The target is the 50S ribosomal protein L7ae-like protein from Eubacteriaceae. Its binding site is made mostly of helices and loops, and the binder is a nanobody.

Target sequence: MLKSFDANTIVVGTRQTVKMIKKDKVSRVYIAKDCDEPIQQRIANLCEEHGIEIEQVDTMEELGEAAGIERKTAAVAKLK

Starting nanobody: EVQLVESGGGLVQAGGSLRLSCAASGSTVSDYDVGWYRQAPGKQRVVVASIYEGGEIHYSNSVKGRFTISRDNAKNTVYLQMNSLKPEDTAVYYCWLVDDPDNAYWGQGTQVTVSS

Computed backbone of the complex, before any changes:
């Protein structure tokens, strides 16, 4: 089971994850296995391009809970 | 409620052109990631083209130079102009939109059939 993140060390959601990847501020990305193909593709392409390791998480609900938010999320980025 | 409605599919001869449209309601195509996927018979659904927030565009290698994705913000509509069509482009084409907070929405699909 995924343990909770330290809120000061992450950004939450696909849009914020992409933004931080482009700023070269991301050390690792967590992506939910059950998110839709366009999100999977976007994140996978960027992480490959930037040499960032991706860790898969079973569900968007589990990832949202681990990130400490009141909703599901497809992606969380661990900041450098 | 977000709804996406595709139109413009049909039967076309190889070398021909089609323009697909995706009319959105309940969300705004200019604010979010939008695009097209396609699913050929017996295959997985695969990316065709995307417009990401900020205007960045991506094409799959199989369609680069032949297909053009665009959007008309006033009509809240996404387009896919398909030129130089090949039989291997035969598929159901799906429009999609991903909003913040990571909700994905899909249209019903429109069939494109390219005869040789």
């Amino acid at each position: 089971m995924l343990k909770s993140f330290d809120a000061n060390t992450i950004v939450v959601g696909t849009r914020q994850t992409v933004k931080m990847i482009k700023k070269d501020k991301v050390s690792r990305v967590y992506i939910a296995k059950d998110c839709d193909e366009p999100i999977q593709q976007r994140i996978a392409n960027l992480c490959e391009e930037h040499g960032i390791e991706i860790e898969q998480v079973d569900t968007m609900e589990e990832l949202g809970e681990a990130a400490g938010i009141e909703r599901k999320t497809a992606a969380v980025a661990k900041l450098k | 409620e977000v709804q996406l409605v595709e139109s413009g599919g049909g039967l076309v001869q190889a070398g021909g052109s089609l323009r697909l449209s995706c009319a959105a309601s309940g969300s705004t195509v200019s604010d979010y990631d939008v695009g097209w996927y396609r699913q050929a018979p017996g295959k997985q659904r695969v990316v065709v083209a995307s417009i990401y927030e900020g205007g960045e565009i991506h094409y799959s290698n199989s369609v680069k130079g032949r297909f053009t994705i665009s959007r008309d913000n006033a009509k809240n509509t996404v387009y896919l102009q398909m030129n130089s069509l090949k039989p291997e482009d035969t598929a159901v084409y799906y429009c999609w939109l991903v909003d913040d907070p990571d909700n994905a929405y899909w249209g019903q699909g429109t069939q494109v059939t390219v005869s040789s």

The target's site includes basic residues (R15, K22, R42, R71), an acidic pair (D36, E37) and a nonpolar patch (P38, I39). Numbering runs sequentially along each chain, with no antibody scheme, and residues below belong to the binder unless assigned to the target. All structures and outcomes here are computed predictions, with no affinity measurements behind them. Each design is compared with the baseline, the best so far, initially the starting nanobody.

In CDR3, D102 lies against target G13, T14 and A74, hydrogen bonding to target T14 and T73 and to the target backbone at T14 and A74. What does the swap D102G do?

Prediction: It is expected to hurt greatly. No reliable binding pose emerges, probably because glycine has no side chain to make those bonds.

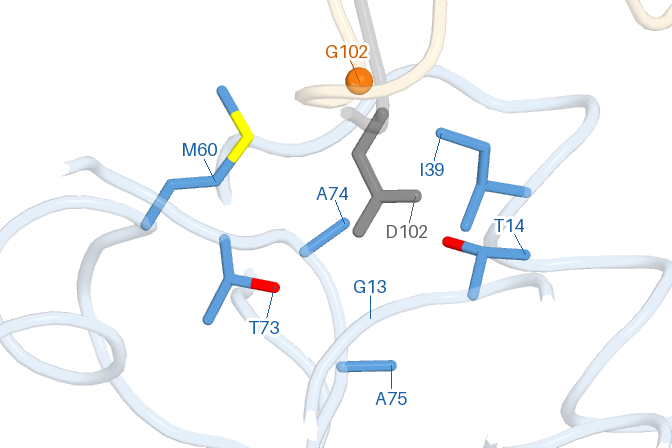
D102G, with the old side chain gray, the new residue orange and target residues, including T14, T73 and A74, blue. Only one of the repeated predictions is pictured each time, with dashes for its possible hydrogen bonds; the text goes by what most predictions agree on, which may be fewer bonds.

D100, also in CDR3, rests against target R15. How does D100I fare?

Prediction: This design scores below the baseline. Isoleucine still touches target R15, so the likely cost is losing a negative charge beside the arginine.

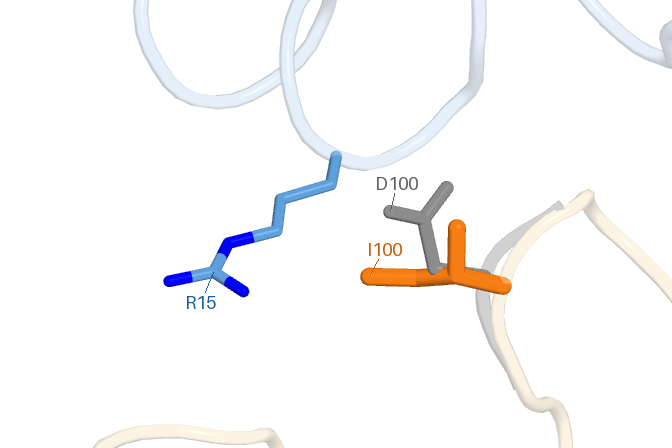
D100I beside target R15.

What if D102Q puts glutamine into the hydrogen-bond network with target T14, T73 and A74?

Prediction: The design is predicted to bind far worse, and its placement is uncertain. Glutamine can hydrogen bond, but it is longer than aspartate and neutral, which may suit this spot poorly.

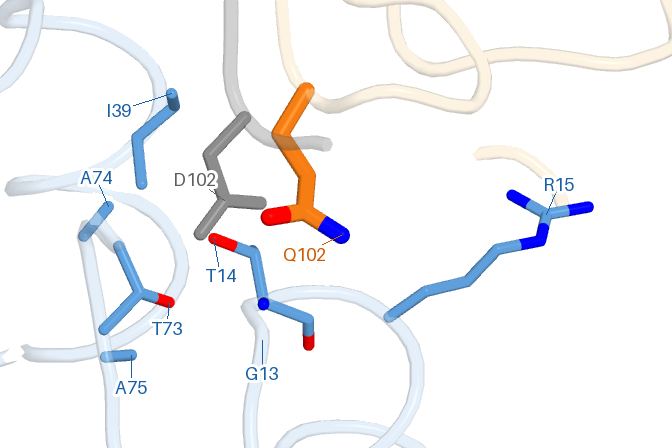
D102Q with target T14, T73 and A74.

Y52 in CDR2 lies against target R42. Does Y52E help or hurt?

Prediction: It is expected to hurt badly, leaving no dependable model of the complex. An opposite charge apparently cannot replace a ring against this arginine.

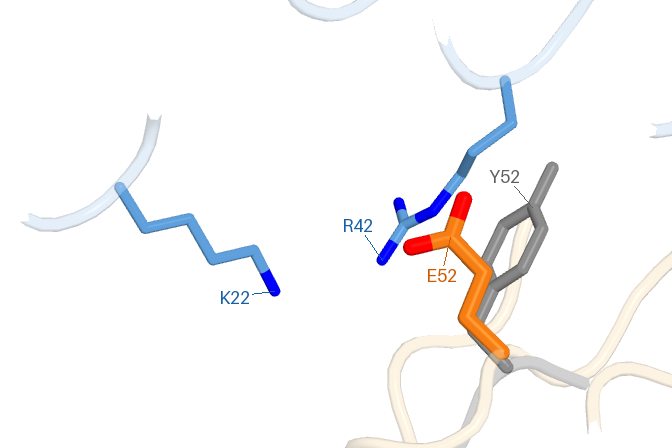
Y52E, laid onto the earlier design's pose, with target K22 and R42.

Y32 in CDR1 contacts target R15. What follows from Y32N?

Prediction: It scores above the baseline and is carried forward. N32 only grazes target R15, and E53 loses its salt bridge to that arginine, but D33 gains one to target R42 and D102 now meets target I39. The smaller residue may let the loops settle more favorably.

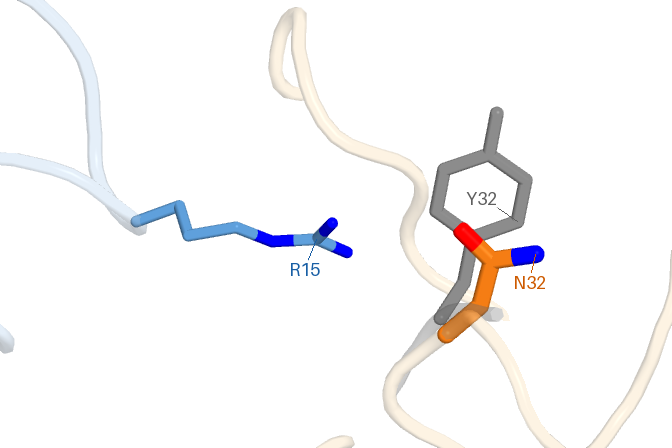
Y32N beside target R15.

A104 in CDR3 sits against target D36. How does A104Y compare?

Prediction: It scores far below the baseline, with no trustworthy pose. Tyrosine is probably too bulky for the space alanine occupies.

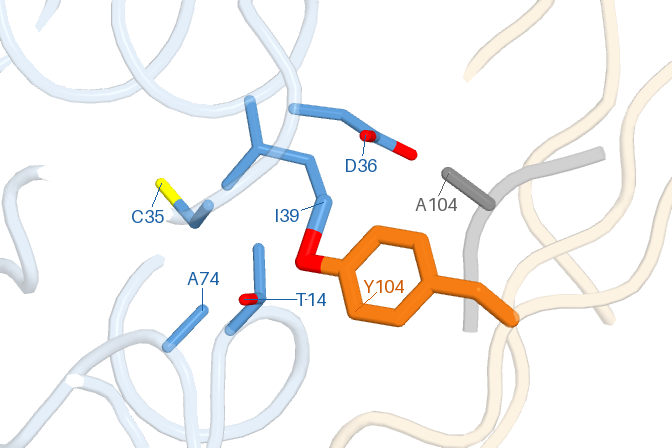
A104Y with target T14, D36 and I39.

Y52I replaces the ring on target R42 with a branched, nonpolar side chain. What is the effect?

Prediction: Much worse binding is predicted, and the nanobody cannot be placed reliably. Hydrophobicity alone seems insufficient here.

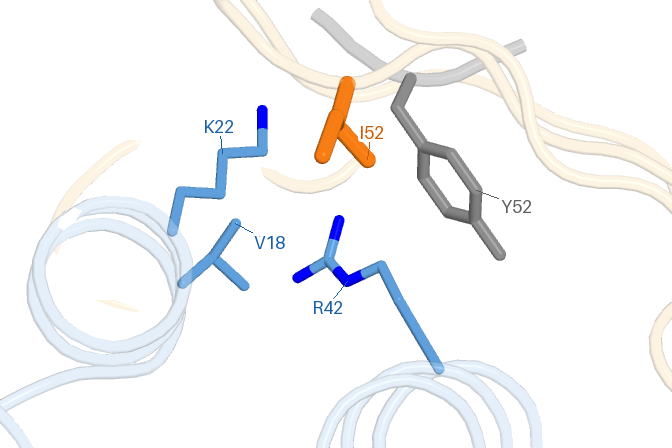
Y52I with target V18, K22 and R42.

And Y52P, at that same contact with target R42?

Prediction: This swap is expected to hurt severely. The bound arrangement is uncertain, but proline removes the aromatic face and may also distort the backbone.

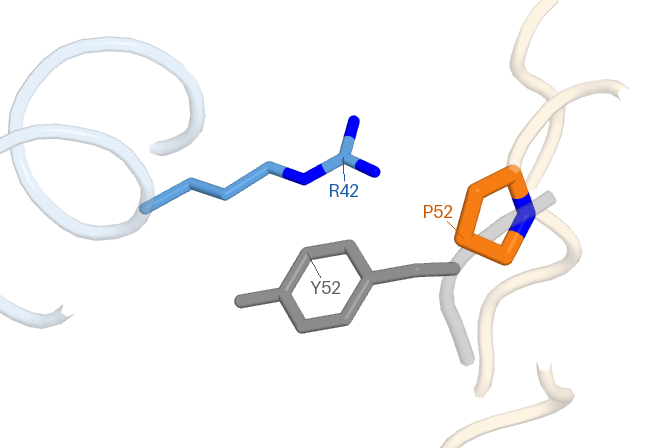
Y52P beside target R42.

E53 in CDR2 now touches target R15 without a salt bridge. What does E53Y do?

Prediction: It is expected to help, and joins Y32N in the baseline. Y53 also lies against target R15, where its ring plausibly offers the flat guanidinium group a broader surface.

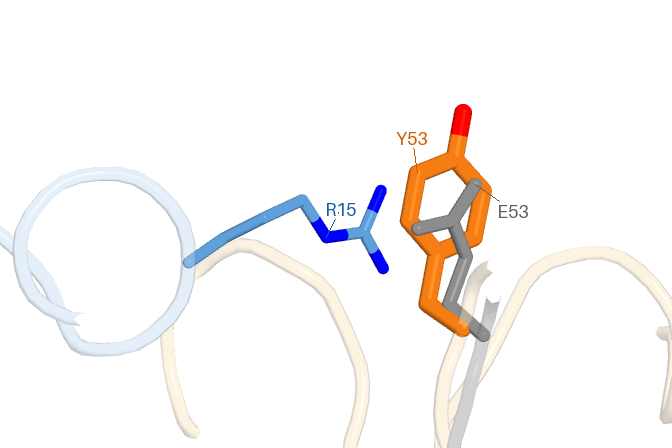
E53Y beside target R15.

With Y53 resting on target R15, how does Y53D fare?

Prediction: The design is predicted to bind worse. D53 keeps that contact and forms salt bridges with target R15 and R42, but E56 loses its bridge to target R42. The new pairings apparently do not repay the loss of the ring and the existing bridge.

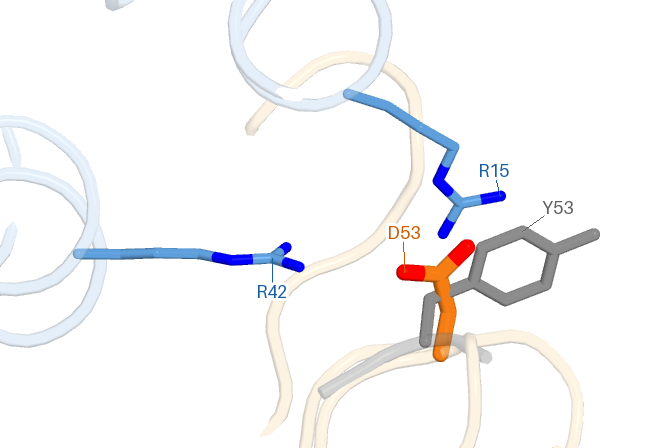
Y53D with target R15 and R42.

Y52F removes the hydroxyl from the tyrosine touching target R42. Where does this design rank?

Prediction: It scores below the baseline. F52 still meets target R42, supporting the idea that a ring holds the pose. The hydroxyl seems to add something, though the contacts do not show what.

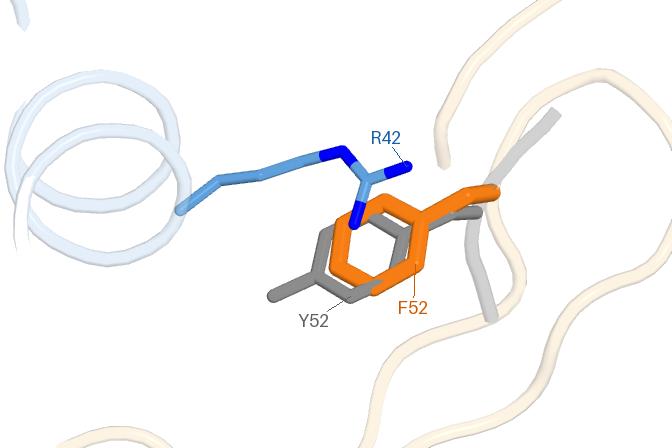
Y52F beside target R42.

What about Y52S, which puts a small, hydroxyl-bearing side chain at the contact with target R42?

Prediction: It scores far below the baseline and yields no convincing complex. A hydroxyl without the ring appears inadequate.

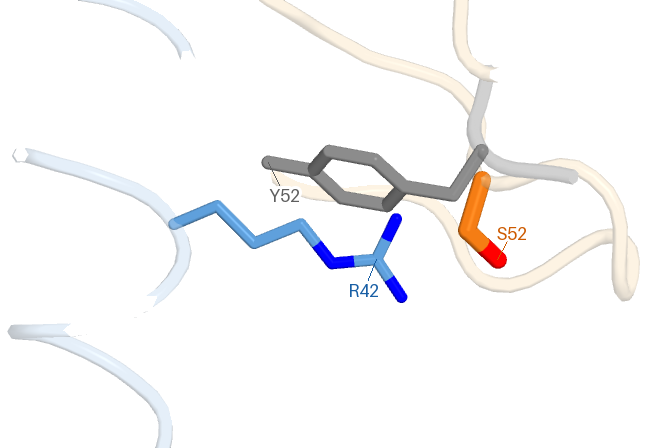
Y52S beside target R42.

D102 currently touches target T14, I39 and A74, with hydrogen bonds to the first and last. What happens with D102Y?

Prediction: The nanobody is predicted to bind much worse, with no well-defined pose. As with glycine and glutamine, the likely problem is losing a short carboxylate suited to the target backbone, perhaps compounded here by crowding.

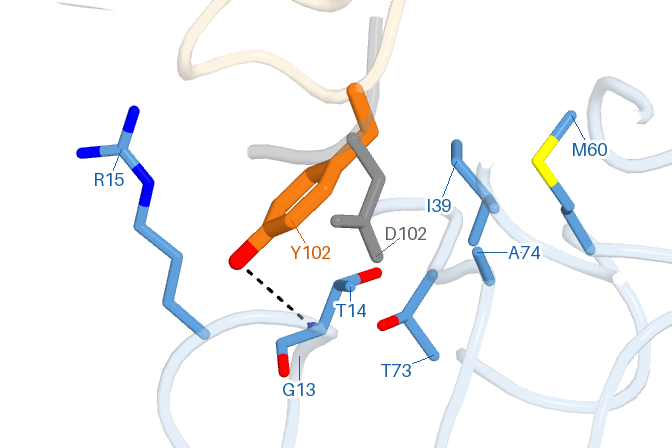
D102Y with target T14, I39, T73 and A74.

N103 in CDR3 only brushes target K72. Does N103D help or hurt?

Prediction: It is expected to hurt. D103 forms a salt bridge with target R71, while the baseline's bridge between D100 and target R15 disappears. The swap may shift the loop unfavorably.

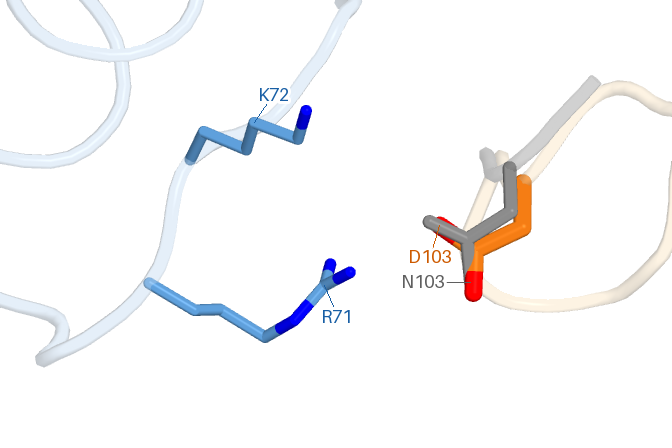
N103D with target R71 and K72.

How does N103S fare at the same glancing contact with target K72?

Prediction: This design scores far below the baseline. S103 has no consistent target contact, and D100 again loses its bridge to target R15. Asparagine may support the loop's shape, but the contacts do not explain so large a drop.

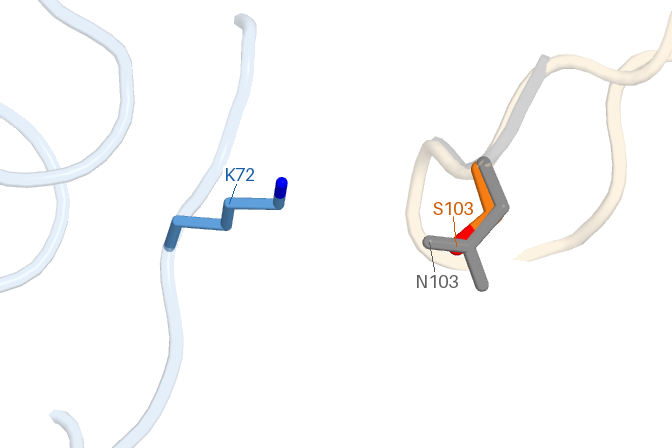
N103S beside target K72.

P101 in CDR3 lightly touches target R71 and K72. What does P101K do?

Prediction: The design is predicted to bind better and becomes the baseline. K101 lies against target R71, so added contact or a freer backbone may outweigh the like charges. D100 loses its bridge to target R15 here too, suggesting that this loss alone does not explain the results at position 103.

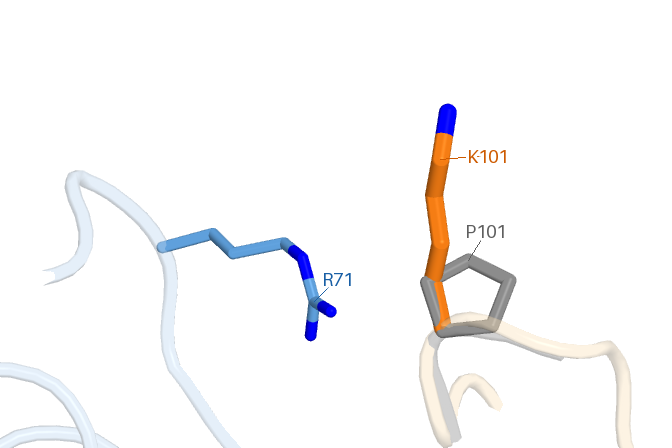
P101K beside target R71.

The best design overall is Y32N+E53Y+P101K. It is predicted to bind far better than the starting nanobody, and its interface is modelled with confidence.

Final sequence: EVQLVESGGGLVQAGGSLRLSCAASGSTVSDNDVGWYRQAPGKQRVVVASIYYGGEIHYSNSVKGRFTISRDNAKNTVYLQMNSLKPEDTAVYYCWLVDDKDNAYWGQGTQVTVSS

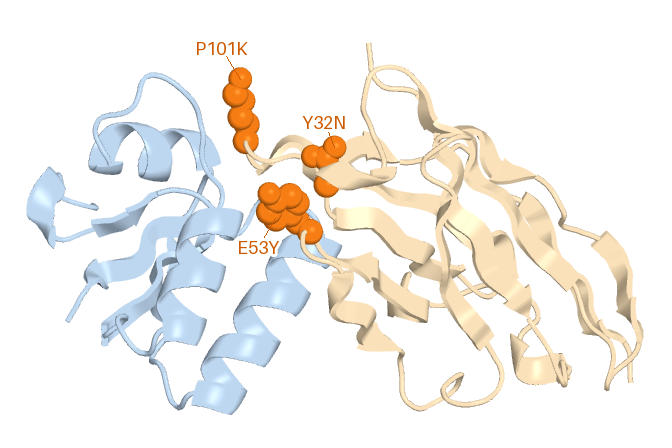
The whole final complex, with the target pale blue, the binder pale orange and side chains that differ from the start as orange spheres.

For this target, the predictions favor aspartate at binder position 102, hydrogen bonding to the target backbone at T14 and A74, and tyrosines at 52 and 53 against target R42 and R15, respectively. They also prefer a small alanine at 104, asparagines at 32 and 103, and lysine over proline at 101.

Positions never swapped supply the rest of the modelled interface. E56 pairs with target K22 and R42, R45 and Y37 engage target E37, and the D31 backbone hydrogen bonds to target R15. Y37, W96 and W106 surround target P38, W106 also hydrogen bonds to target D36, and V98 and V47 meet target I39 and Q41.

The predictions argue against replacing D102 or N103, removing the ring at 52, adding a bulky ring at 104 or trading D100 for isoleucine. They also caution against matching charges by reflex: acidic swaps at 52, 53 and 103 all score below their baselines, even where new salt bridges form.